How can a small helical protein grip a surface that mixes greasy side chains with polar loops? Burying hydrophobic groups is favorable, but polar groups that lose their water need new partners. This site, on the FKBP-type PPIase domain of trigger factor from Oleidesulfovibrio alaskensis, presents both.

Target sequence: GEIAVLDFAAYENGEPIAGVAADNFELNLGGNQALVDFEELVKRAVPGEATEGDVTFPEDFINPEFAGKTVTMKVTVHAVKERKLP

Starting minibinder: SEREFFEKLAEFEKVLNSDASERVLRAAAKDGMRVLNEYAKFFTPRKNEYAALALAVPETKKELREFLRKQIEILEELSKSEEFKKYMKENN

All structures here are computed, and each outcome is a prediction from scoring a modeled interface, not a measurement. Each trial modifies the reference, the best design so far, which is initially the starting minibinder. Substitutions are always in the binder.

## Trial 1

In the binder's loops, Asn48 hydrogen-bonds to the backbone of target Asp23, and Pro58 rests on target Ile62. What happens when both become Tyr?

Result: The pair is expected to reduce affinity. Neither tyrosine finds a steady partner, and binder Lys47 loses its salt bridge to target Asp23, losses that probably explain the decline.

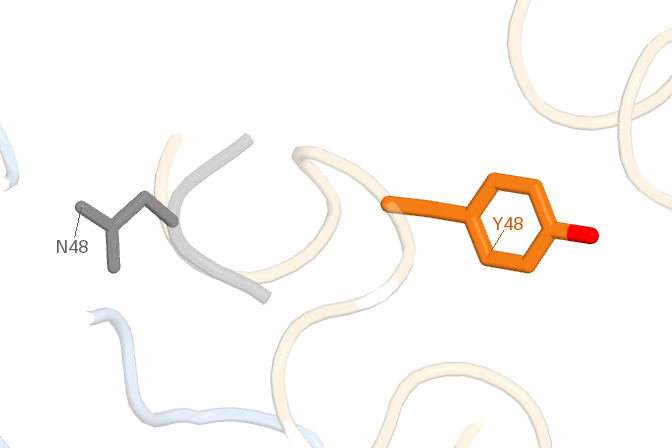
Asn48 to Tyr, with the old binder overlaid on the new pose; close-ups show old side chains in gray, new ones in orange and any target residues in blue. These views use one predicted model apiece and draw its polar contacts as dashes; some don't hold up in repeat predictions, and the text doesn't count them.

## Trial 2

Ala29 in binder helix 2 touches target Ile62, while Ala54 in helix 3 makes a backbone hydrogen bond to target Asn63. How do Ala29 to Asp and Ala54 to Lys fare?

Result: They are predicted to be harmless, but the reference stays. Both contacts survive, and Lys54 also reaches target Ala18, Gly19, Val20 and Phe66 and salt-bridges to Glu65. The cost of desolvating charges may offset these gains.

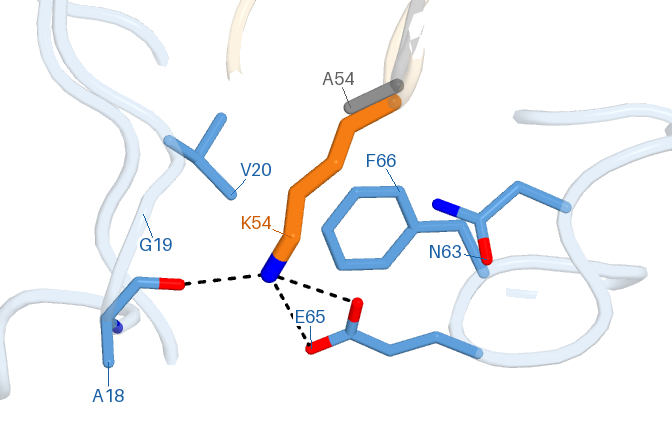
Ala54 to Lys, with target Ala18, Gly19, Val20, Asn63, Glu65 and Phe66.

## Trial 3

What about Ala29 to Gly, which deletes the methyl group beside target Ile62?

Result: This design is superior by the score and becomes the reference. Gly29 only grazes Ile62, so the contacts do not explain the gain.

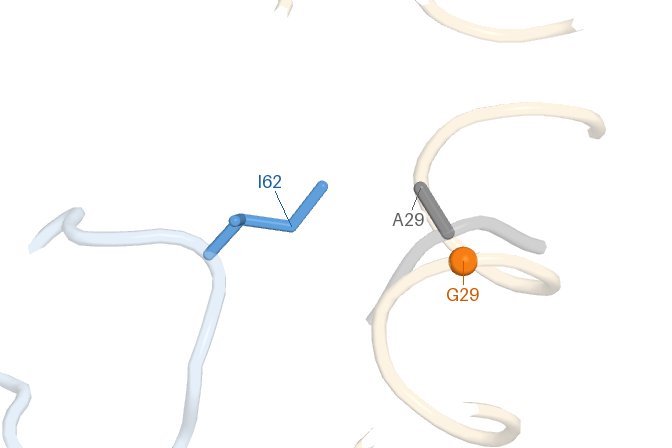
Ala29 to Gly, beside target Ile62.

## Trial 4

Arg26 in binder helix 2 hardly reaches target Ile62, and Ala54 offers its backbone to target Asn63. What follows from Arg26 to Met and Ala54 to His?

Result: The pair is expected to enhance affinity and is carried forward. Met26 settles against target Ile62, while His54 lies against target Val20 and Phe66 and hydrogen-bonds to Asn63. A flexible nonpolar chain plausibly suits the first spot and a polar ring the second, though their shares cannot be separated.

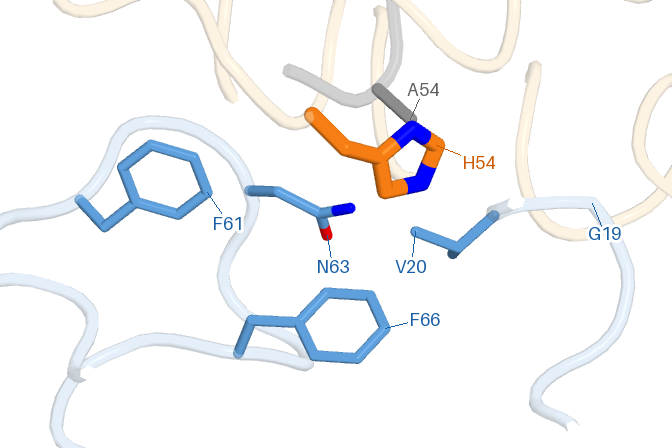
Ala54 to His, with target Gly19, Val20, Phe61, Asn63 and Phe66.

## Trial 5

Binder Lys30 (helix 2) contacts target Ile62, and Ala52 (helix 3) contacts target Phe25. What do Lys30 to Leu and Ala52 to Trp do?

Result: A weaker binder is expected. Trp52 spans target Phe25, Leu27, Gln33 and Ala34, but Leu30 makes little contact and binder His54 loses its hydrogen bond. The bulky indole may shift helix 3.

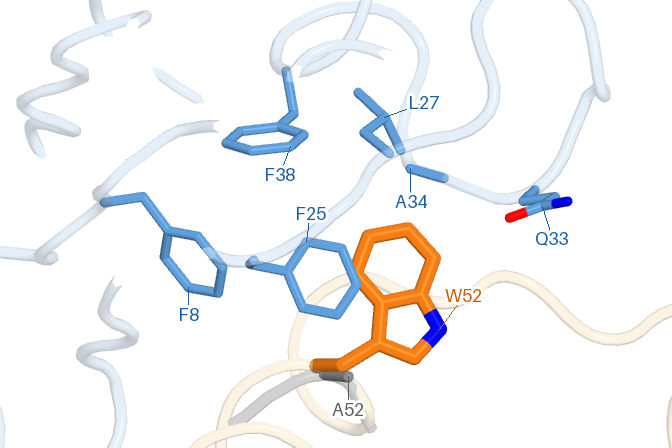
Ala52 to Trp, with target Phe8, Phe25, Leu27, Gln33, Ala34 and Phe38.

## Trial 6

Binder loop residue Ala56 skims target Gln33, Phe61 and Ile62, while Ile74 in helix 4 has no steady target partner. What comes of Ala56 to Phe and Ile74 to Val?

Result: Predicted to be helpful, both enter the reference. Phe56 covers target Phe25, Leu27 and Gln33, and Val74 still lacks a partner. Binder Ala40 and Pro45 also gain contacts. Burial of the new ring is the likelier cause, although this trial does not isolate it.

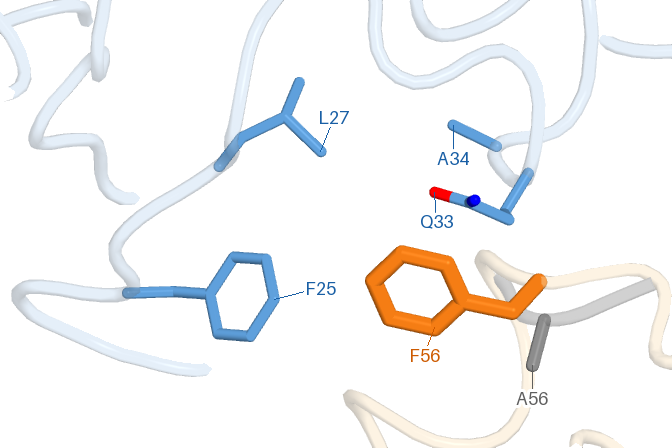
Ala56 to Phe, with target Phe25, Leu27, Gln33 and Ala34.

## Trial 7

Binder Ala40 (helix 2) meets target Ala18, and Ala51 (helix 3) nestles among target Phe8, Val20 and Ala21. How do Ala40 to Glu and Ala51 to Gly compare?

Result: The variant is inferior by the score. Glu40 scarcely meets Ala18, and Gly51 trades its packing for a backbone hydrogen bond with target Gly19. Glycine may leave a gap and loosen the helix, while glutamate may suit a nonpolar neighbor poorly.

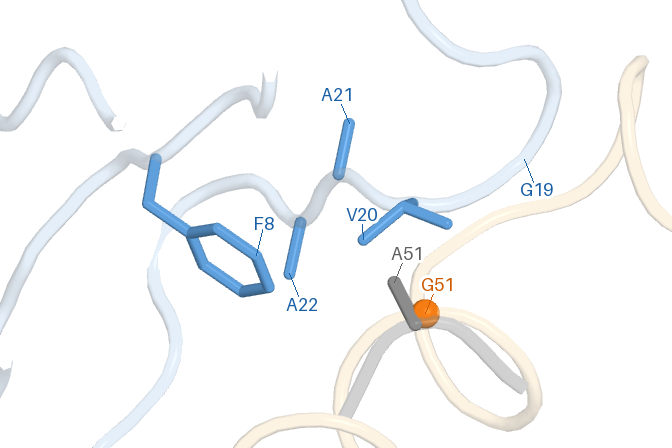
Ala51 to Gly, with target Phe8, Gly19, Val20, Ala21 and Ala22.

## Trial 8

Binder Met33 (helix 2) lies against target Asn63, and His54 engages target Val20, Asn63 and Phe66. What is the effect of Met33 to Phe and His54 to Ala?

Result: Affinity is expected to fall sharply. Phe33 touches target Ile62 and Asn63, but Ala54 merely brushes target Phe57 and Phe61. Losing histidine's packing and hydrogen bond probably matters, though Phe33 may contribute.

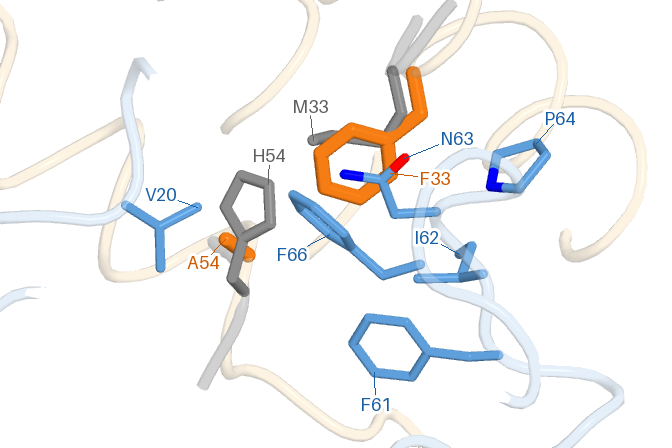
Met33 to Phe and His54 to Ala, with target Val20, Ile62, Asn63 and Phe66.

## Trial 9

Binder His54 covers target Val20 and Phe66, and Phe56 covers target Phe25, Leu27 and Gln33. What if both return to Ala?

Result: This is predicted to be very harmful. Ala54 makes only a backbone hydrogen bond to target Asn63, and Ala56 only glancing contacts. Methyl groups seem too small to cover these patches.

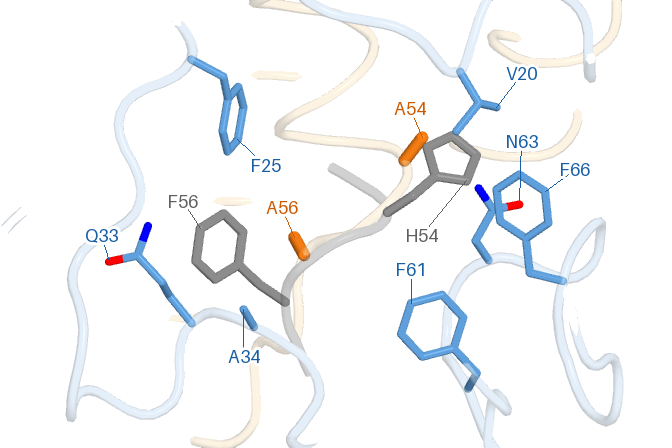
His54 to Ala and Phe56 to Ala, with target Val20, Phe25, Gln33, Asn63 and Phe66.

## Trial 10

Binder loop residue Phe43 grazes target Gly19. What does Phe43 to Tyr do?

Result: Predicted affinity is about unchanged, and the reference stands. Tyr43 holds no steady target contact, so its hydroxyl probably adds little.

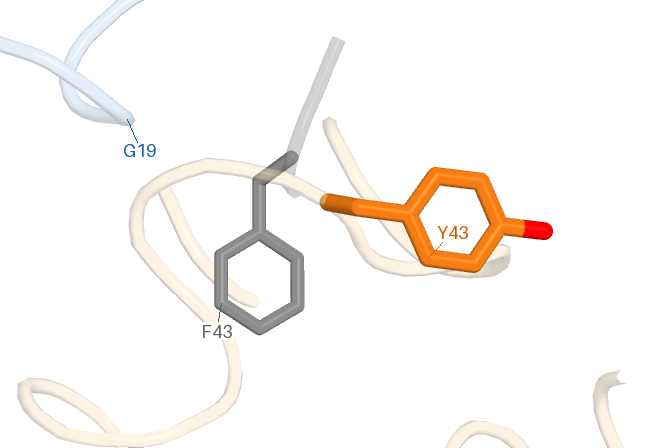
Phe43 to Tyr, near target Gly19.

## Trial 11

Binder Arg34 (helix 2) leans on target Pro64. Pro45, in a binder loop, lines target Ala21, Ala22 and Asp23, with a backbone hydrogen bond to the last. How do Arg34 to Met and Pro45 to Asn fare?

Result: They are roughly neutral by the score and are not kept. Met34 hardly reaches Pro64 and Asn45 disengages, but binder Arg46 picks up target Phe8, Ala21 and Ala22, perhaps compensating.

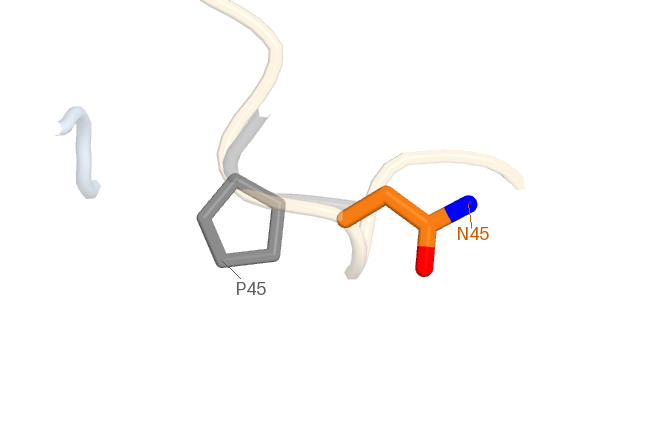
Pro45 to Asn, with the old binder overlaid on the new pose.

## Trial 12

With that proline still lining target Ala21 through Asp23, what does Pro45 to Leu do alone?

Result: It is expected to reduce affinity. Leu45 disengages as Asn45 does. Binder Lys47 and Asn48 gain polar contacts with target Asp23, but this rearrangement may compensate less well.

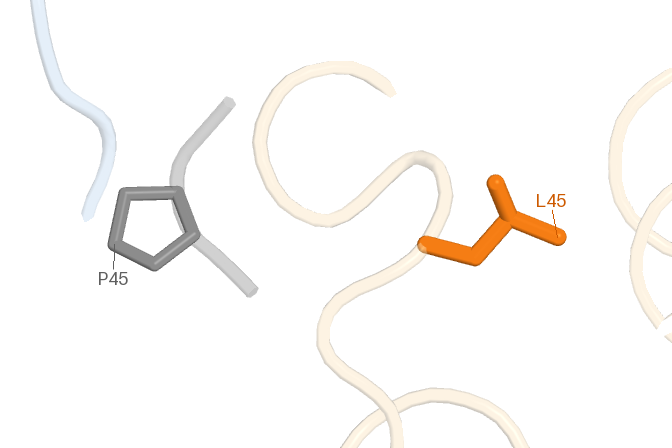
Pro45 to Leu, with the old binder overlaid on the new pose.

## Trial 13

Binder Phe56 covers target Phe25, Leu27 and Gln33. Its loop neighbor Val57 touches target Leu35 and shares a backbone hydrogen bond with Gln33. What follows from Phe56 to Val and Val57 to Tyr?

Result: A much weaker binder is expected. Tyr57 reaches target Leu35, Pro58, Asp60 and Phe61, hydrogen-bonding to Asp60, but Val56 leaves Phe25 and Leu27, and the Gln33 bond disappears. A ring one position along apparently cannot replace these interactions.

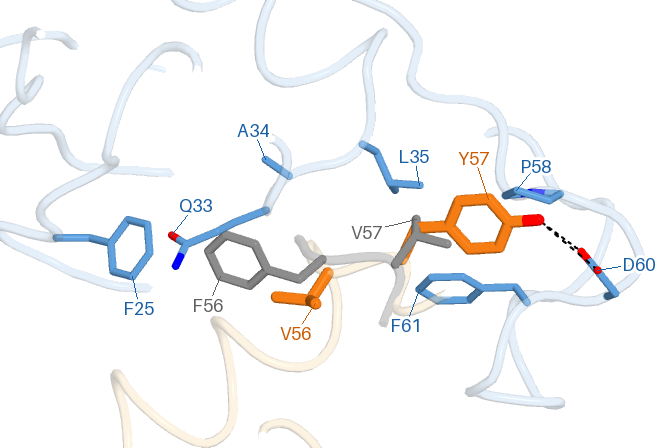
Phe56 to Val and Val57 to Tyr, with target Phe25, Gln33, Leu35, Pro58, Asp60 and Phe61.

## Trial 14

Binder His54 combines packing against target Val20 and Phe66 with a hydrogen bond to Asn63. How does His54 to Tyr compare?

Result: Tyrosine is inferior by the score. It contacts target Gly19, Val20 and Phe66 but lacks the Asn63 bond, and binder Pro45 and Asn48 lose hydrogen bonds too. Histidine's smaller ring probably reconciles packing and bonding better.

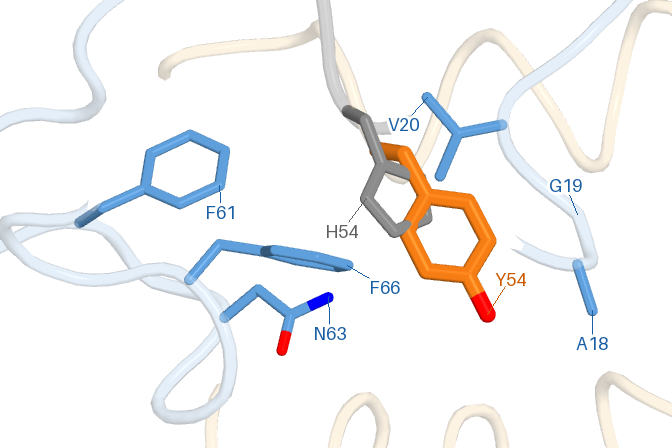
His54 to Tyr, with target Gly19, Val20, Asn63 and Phe66.

## Trial 15

Binder Met26 rests on target Ile62, and Ala40 on target Ala18. What comes of Met26 to Ser and Ala40 to Ile?

Result: The pair is expected to reduce affinity greatly. Ser26 only skims Ile62, Ile40 has no steady partner, and binder Arg34 and Pro45 lose packing. Serine may be too short and polar, isoleucine too bulky, or both.

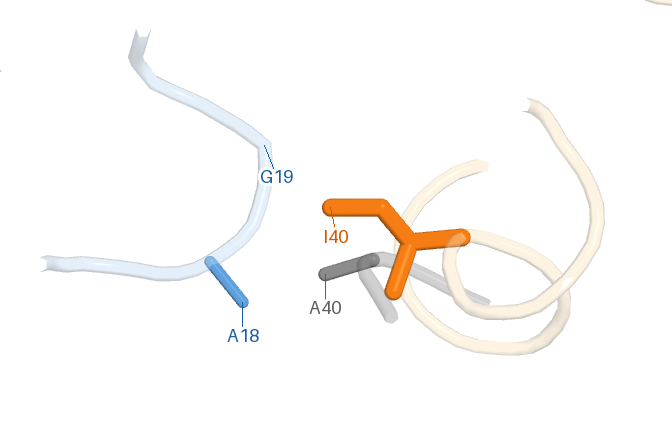
Ala40 to Ile, with target Ala18 and Gly19.

## Trial 16

Binder Met26 meets target Ile62, and Phe56 meets target Phe25, Leu27 and Gln33. What do Met26 to Leu and Phe56 to Trp do?

Result: Together they are predicted to be harmful. Leu26 still meets Ile62, but Trp56 retains only Gln33, suggesting that the larger ring fits the hydrophobic patch poorly.

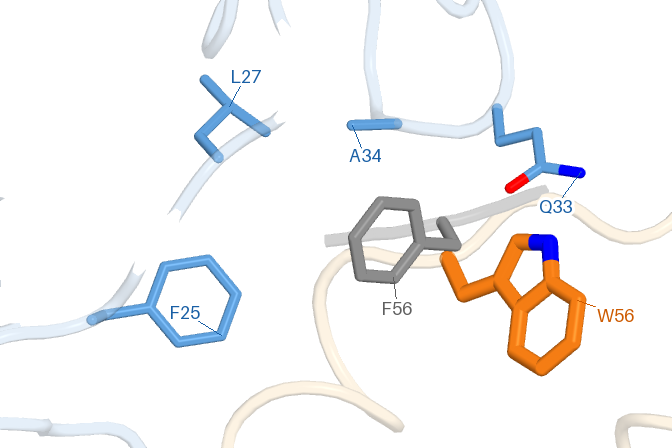
Phe56 to Trp, with target Phe25, Leu27, Gln33 and Ala34.

## What the target wants

The best design comes from trial 6 and is expected to be a far stronger binder than the start. It carries Arg26 to Met, Ala29 to Gly, Ala54 to His, Ala56 to Phe and Ile74 to Val.

Final sequence: SEREFFEKLAEFEKVLNSDASERVLMAAGKDGMRVLNEYAKFFTPRKNEYAALHLFVPETKKELREFLRKQIEVLEELSKSEEFKKYMKENN

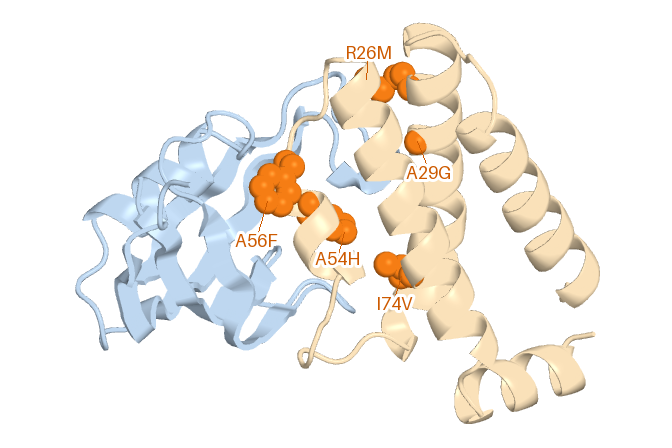
The final complex, with the target pale blue, the binder pale orange and side chains that differ from the start as orange spheres.

The predictions favor an interface built around binder helix 3 and the following loop. Histidine at 54 packs against target Val20 and Phe66 while bonding to Asn63, and phenylalanine at 56 covers target Phe25 and Leu27. Between them, binder Leu55, never varied, contacts target Phe8, Phe25, Phe38 and Met73.

Around this core, they favor glycine at binder position 29, proline over leucine at 45 and, judging only from paired substitutions, a long nonpolar chain at 26 and alanine at 40, 51 and 52. They argue against removing or enlarging the rings at 54 and 56, crowding the small positions, and adding contacts at the expense of existing packing and hydrogen bonds.